# A nanobody against a polymer-forming cytoskeletal protein of Clostridium botulinum

The cytoskeletal protein, the target: MLKGVINVIIDDKYMINESIKENIEVIKEGQLEIHGILTGDIYLKDNASLEHHGIINGSIYLYDNSKATLHGTINGDVINKGGTLEILGIVDEKVININGKTIINKDAIVGKERYIETVEL

The starting nanobody, the binder: EVQLVESGGGVVQPGRSLRLSCAASGFTFSDSLMHWVRQAPGKGLEWIGNINYRGITHYNPSLKSLVTISRDDSTNTLYLQMNSLRAEDTAIYYCARNNEDSSKDDDDRISWGKGTLVTVSS

Co-folded model of the target and the binder:
Amino acid sequence: MLKGVINVIIDDKYMINESIKENIEVIKEGQLEIHGILTGDIYLKDNASLEHHGIINGSIYLYDNSKATLHGTINGDVINKGGTLEILGIVDEKVININGKTIINKDAIVGKERYIETVEL
Amino acid sequence: EVQLVESGGGVVQPGRSLRLSCAASGFTFSDSLMHWVRQAPGKGLEWIGNINYRGITHYNPSLKSLVTISRDDSTNTLYLQMNSLRAEDTAIYYCARNNEDSSKDDDDRISWGKGTLVTVSS
Repeated sequence: MLKGVINVIIDDKYMINESIKENIEVIKEGQLEIHGILTGDIYLKDNASLEHHGIINGSIYLYDNSKATLHGTINGDVINKGGTLEILGIVDEKVININGKTIINKDAIVGKERYIETVEL
Repeated sequence: EVQLVESGGGVVQPGRSLRLSCAASGFTFSDSLMHWVRQAPGKGLEWIGNINYRGITHYNPSLKSLVTISRDDSTNTLYLQMNSLRAEDTAIYYCARNNEDSSKDDDDRISWGKGTLVTVSS
């Protein structure tokens, strides 16, 4: 799969409850909910939101005024460029706060590190 | 070759408990991150939760009160304990290995078992 090439644009309320291979851009206040498996990257723009209760094989990018709540597993990076990010599950690589608000909850795992208390980056 | 074989499925009455097993081979099980995922008839996939090499678990919040994931590294076995089963818990249950990434992109970071069917019926 070509990294960084957008395959799907979501601008409404959408649920992924299967295994798919797509790079996804969520725009125009779109609301993405994941219960299945996504292989690809996610770009959250234009006040878009993500509720993650599944497995993502790829990275997540939050732009201004976007929101993500991540209970599941991310096999990749989570990069906050101006949204509101809450990590409650596992991020296999890095969580990077460039701008916006990033909260890593107690018992979340980032890389190999389990957080013993909730922190704001 | 990674092999994951689920067992313990069957027909169970609502309100009862059931324990599923997943026998693993072809990789170092004690170092693994393992998942349970289910698929109800005519429905999509639903991630249940996972357990890492240190035994730390994370669960889908909607299922957390129903399920417990455990592992036995001495027998290379992953377990799913399900309690207070309801008709909506009828599904094929899969165990899955979260493969470690290599230096190259890999289109499939998940190795899947064959699945075991659980039917919750009165």

The site lay across strands and loops of the target. The binder's framework residues Leu45 and Trp47 formed backbone hydrogen bonds with target Asn17 and His35, while its three recognition loops, CDR1 to CDR3, met hydrophobic side chains such as target Ile55 and Ile90 and polar ones such as Thr73 and Asn75.

All structures and outcomes described here were computed predictions, not measurements. Residues are numbered sequentially along each chain, without an antibody numbering scheme.

## Hydrogen bonds from CDR2 and CDR3

The predicted consequence of leucine in place of Asn98, in CDR3, was much weaker binding than in the starting design. Asparagine had hydrogen-bonded to target Asn75, which a leucine side chain cannot do. That loss was a plausible cause, although the candidate could not be placed reliably on the target.

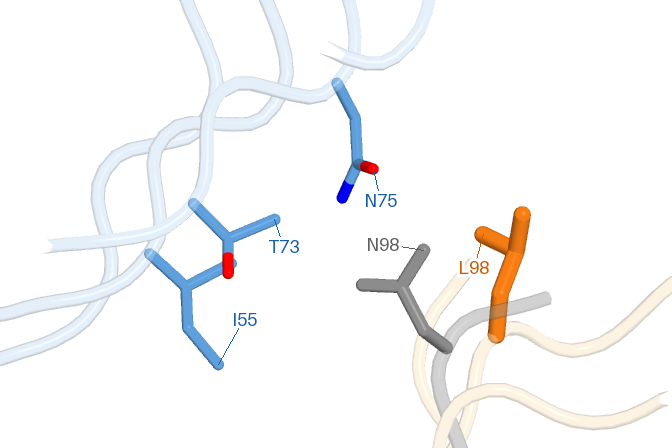
Leucine (orange) in place of binder Asn98 (gray), laid onto the earlier pose beside target Ile55, Thr73 and Asn75 (blue). Dashes in these pictures mark polar contacts in a single prediction; only those that persist from model to model count as bonds in the text.

With asparagine in place of His58, in CDR2, the starting design was expected to remain by far the better binder. Histidine had rested against target Gly89, Ile90 and Ile109 and hydrogen-bonded to the backbone of target Asp107. The shorter amide perhaps could not do both jobs, but its binding geometry remained uncertain.

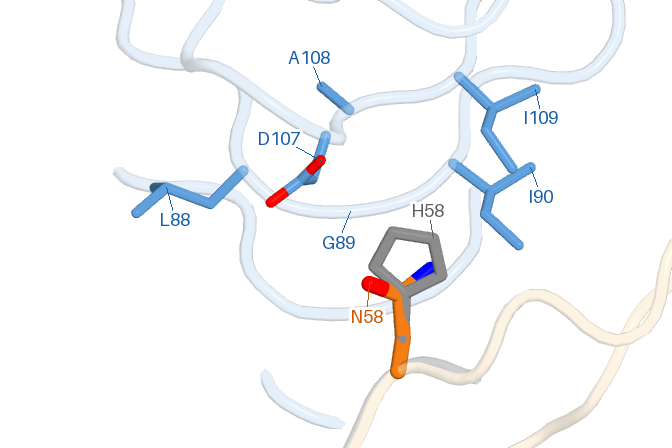
Asparagine in place of binder His58, with target Gly89, Ile90, Asp107 and Ile109.

A candidate with histidine in place of Asn98 was predicted to fall far short of the starting design. No dependable arrangement of the complex emerged. Since histidine can form hydrogen bonds, polarity alone appeared insufficient opposite target Asn75.

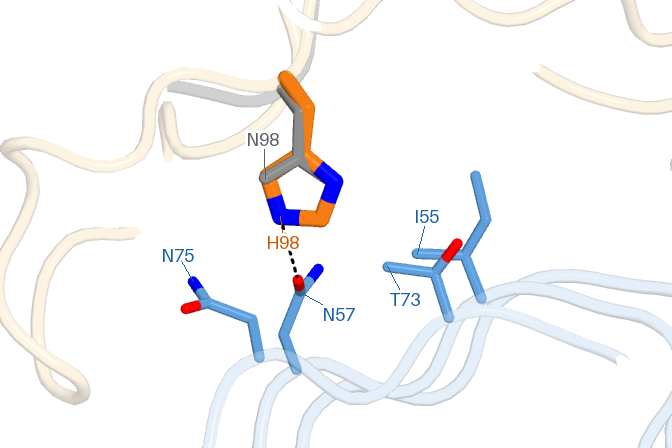
Histidine in place of binder Asn98, with target Ile55, Asn57, Thr73 and Asn75.

For tyrosine in place of Asn50, in CDR2, modelled binding deteriorated sharply. A hydrogen bond to target Thr73 gave way to packing against Ile90, and the binder shifted. Its His58 gained contact with target His71, but its Leu45, Trp47 and Ile56 parted from target Glu18, Gly72 and Ile109, respectively. The ring probably needed more room than the original arrangement allowed.

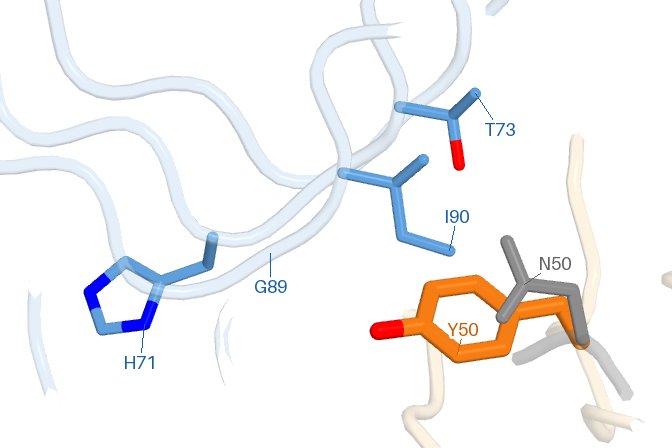
Tyrosine in place of binder Asn50, with target His71, Thr73, Gly89 and Ile90.

## The middle of CDR3

Computationally, the candidate carrying tyrosine in place of Asp105 bound more favorably than the starting design. Aspartate had made no lasting contact, whereas tyrosine lay against target Met1, Lys3, Thr39, Gly40, Asp41 and Gly58 and hydrogen-bonded to Asp41. Binder Lys104 and Arg109 also gained interactions with target Asn75. A flat ring plausibly suited the surface left open by the glycines, and a hydroxyl can donate a hydrogen bond to a carboxylate that aspartate would repel. This candidate became the best design so far, and the edit was carried forward.

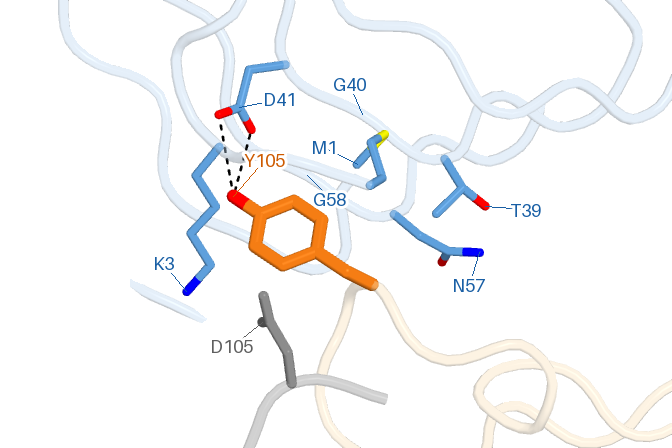
Tyrosine in place of binder Asp105, with the old binder laid onto the new pose near target Met1, Thr39, Gly40 and Asp41.

## Contacts around target Asn75 and Ile90

Histidine in place of Asn98, now alongside Tyr105, seemed strongly unfavorable to predicted binding. Histidine kept the hydrogen bond to target Asn75 and packed against it, but binder Arg109 lost its hold on that residue, and binder His58 lost a hydrogen bond to the backbone of target Leu88. The compact asparagine may have served by engaging Asn75 without crowding out a neighbor.

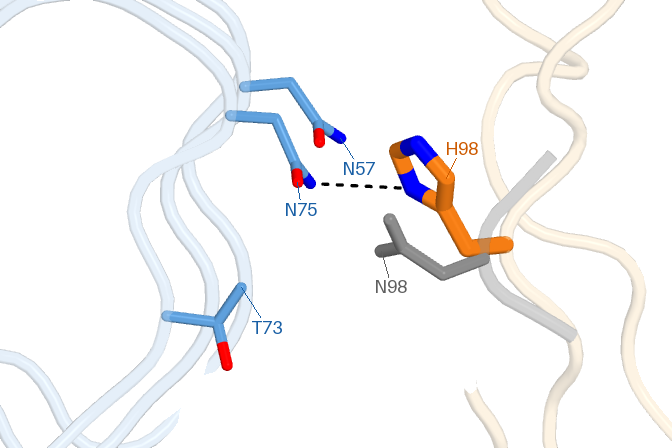
Histidine in place of binder Asn98, with target Asn57, Thr73 and Asn75.

Glycine in place of His58 greatly weakened computed binding. Removing the ring abolished its hydrogen bonds to the backbone of target Leu88 and Asp107, along with its packing against Gly89, Ile90 and Ile109. Gains elsewhere, including a salt bridge from binder Glu100 to target Lys112, evidently did not compensate.

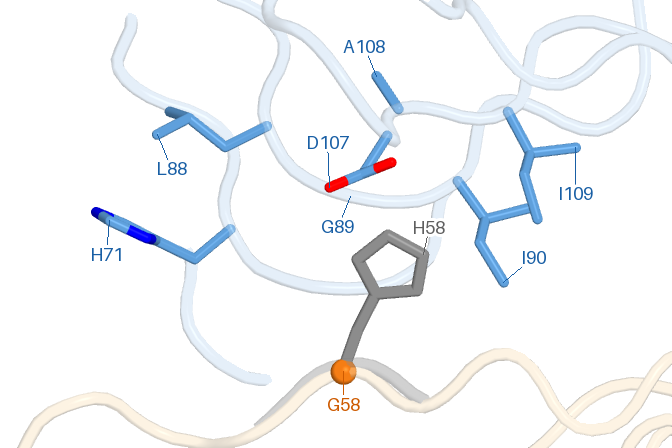
Glycine in place of binder His58, with target Leu88, Gly89, Ile90, Asp107 and Ile109.

## Packing surfaces of CDR3 and CDR2

Were methionine adopted in place of Tyr105, the best design so far would remain the better binder, according to the prediction. Methionine held none of tyrosine's contacts, and salt bridges from binder Lys104 to target Glu93 and from binder Asp107 to target Lys21 disappeared. Tyrosine may therefore have helped position the surrounding loop.

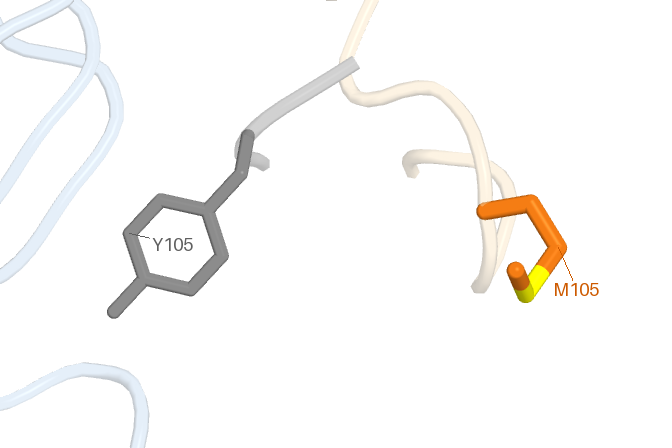
Methionine in place of binder Tyr105, with the old binder laid onto the new pose and no target residue close enough to draw.

The candidate with valine in place of Ile110, in CDR3, was modelled to perform like the best design so far. Both side chains rested on target Ile55, suggesting that a branched hydrophobic residue one carbon smaller could still reach it. Isoleucine was retained.

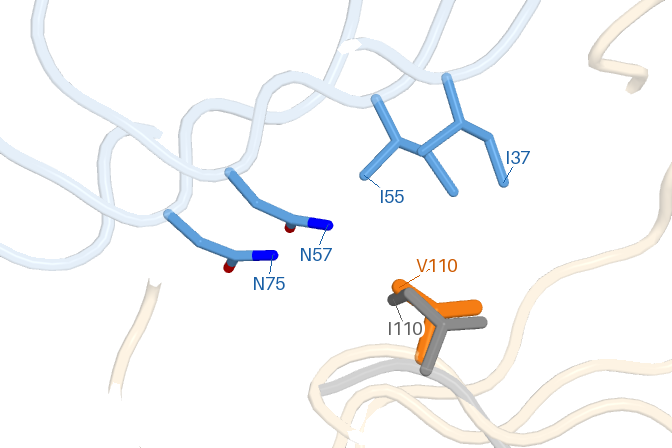
Valine in place of binder Ile110, with target Ile37, Ile55, Asn57 and Asn75.

For leucine in place of Tyr105, predicted binding declined. Leucine made no persistent contact with the patch around target Asp41, and binder Lys104 left target Asn75. As with methionine, hydrophobic bulk appeared a poor substitute for tyrosine, though neither candidate separated the value of the ring from that of its hydroxyl.

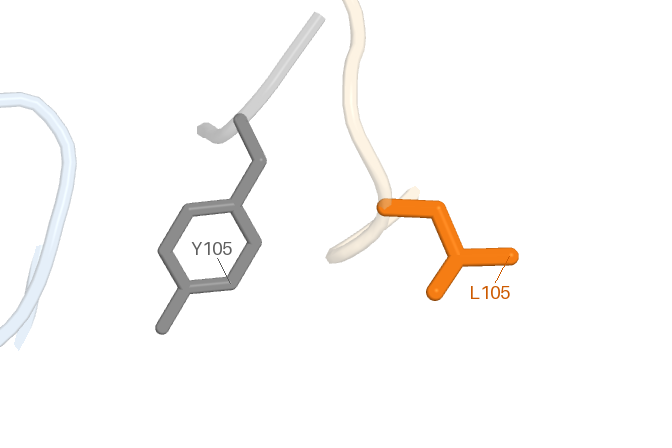
Leucine in place of binder Tyr105, with the old binder laid onto the new pose and no target residue close enough to draw.

In the calculations, the binder carrying glutamine in place of His58 bound less favorably than the best design so far. Glutamine hydrogen-bonded to the backbone of target Gly89 and Asp107 and still touched Gly89, but gave up histidine's packing against Ile90 and Ile109. Binder Tyr105 also lost contact with target Gly40. The penalty was milder than with glycine, suggesting that polar contacts replaced only part of the ring's contribution.

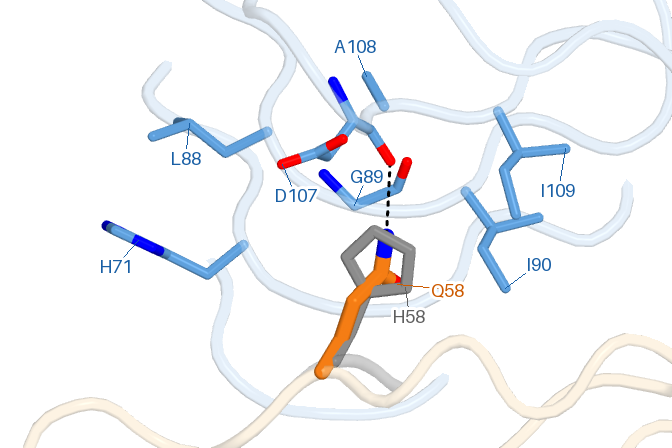
Glutamine in place of binder His58, with target Gly89, Ile90, Asp107 and Ile109.

Alanine in place of Ile110 appeared highly unfavorable to modelled binding. Contact with target Ile55 vanished, as did the salt bridges made by binder Lys104 and Asp107. Unlike valine, alanine was probably too short to support CDR3 on this hydrophobic surface.

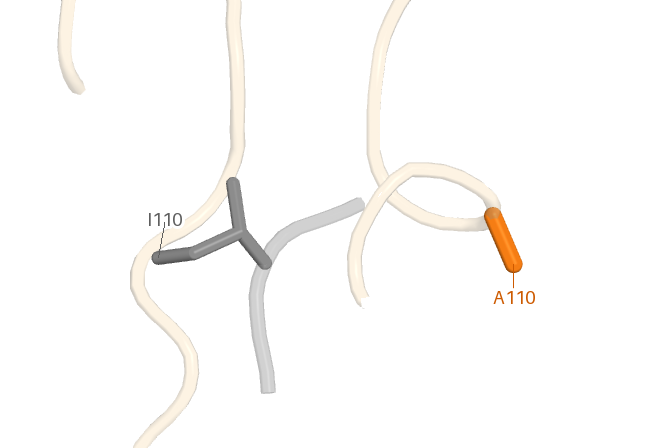
Alanine in place of binder Ile110, with the old binder laid onto the new pose and no target residue close enough to draw.

## Charged residues at the rim

The computed consequence of serine in place of Arg54, in CDR2, was stronger binding. Neither residue touched the target consistently, so direct contacts did not explain the result. Elsewhere, binder Ile56 gained packing against target Arg114, and binder Glu100 paired with target Lys112. Removing a positive charge might have eased the approach to those basic residues. Ser54 joined Tyr105 in the best design so far.

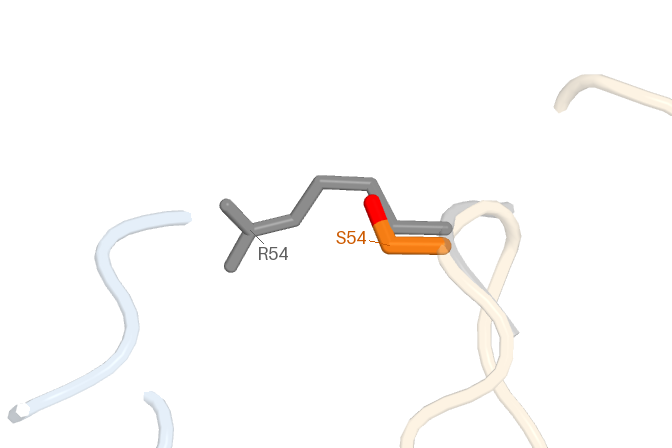
Serine in place of binder Arg54, with no target residue close enough to draw.

With glutamate in place of the binder's Asp107, in CDR3, the candidate was expected to roughly match the best design so far. The charge was conserved, but the salt bridge to target Lys21 was lost with no replacement, implying that it had contributed little. Aspartate was kept.

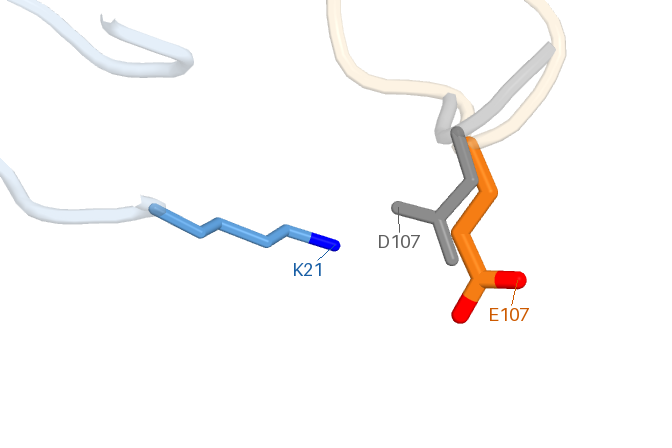
Glutamate in place of binder Asp107, with target Lys21.

Serine in place of Glu100, also in CDR3, gave a candidate predicted to perform about as well as the best design so far. Glutamate had paired with target Lys112 while lying near the negative charge of target Asp92; serine engaged neither. The lost attraction and relieved repulsion may have cancelled. The edit was not carried forward.

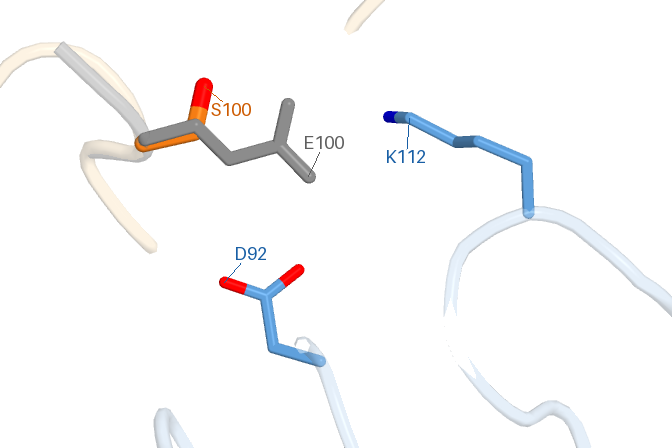
Serine in place of binder Glu100, with target Asp92 and Lys112.

## The interface as a whole

The best design overall carried serine in place of Arg54 and tyrosine in place of Asp105, and was predicted to bind far better than the starting nanobody.

Its sequence: EVQLVESGGGVVQPGRSLRLSCAASGFTFSDSLMHWVRQAPGKGLEWIGNINYSGITHYNPSLKSLVTISRDDSTNTLYLQMNSLRAEDTAIYYCARNNEDSSKYDDDRISWGKGTLVTVSS

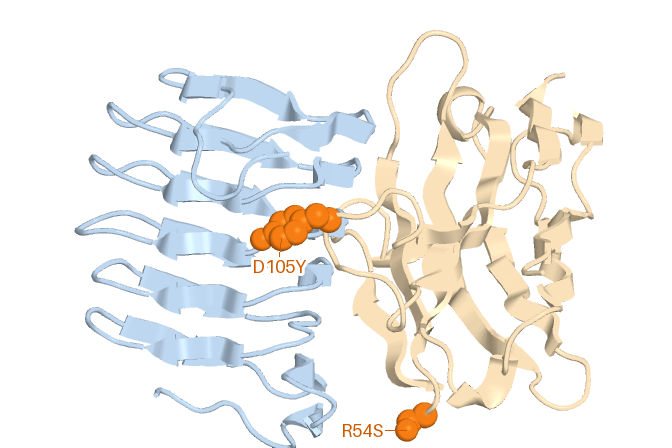
The final complex, with the target pale blue, the binder pale orange, and binder Ser54 and Tyr105 as orange spheres.

The predictions favored a binder with tyrosine at 105 beside target Asp41, and histidine at 58 to combine hydrogen bonds to the target backbone with packing against target Ile90 and Ile109. They favored compact asparagines at 50 and 98, facing target Thr73 and Asn75, and isoleucine or valine at 110 over target Ile55. The binder's framework contacts, including Leu45 and Trp47, persisted but were never edited.

At the binder's rim, serine was preferred to arginine at 54, while the salt bridges at 100 and 107 each appeared dispensable. The predictions argued against bulkier residues at 50 or 98, against trading away the rings at 58 or 105, and against shrinking 110 to alanine.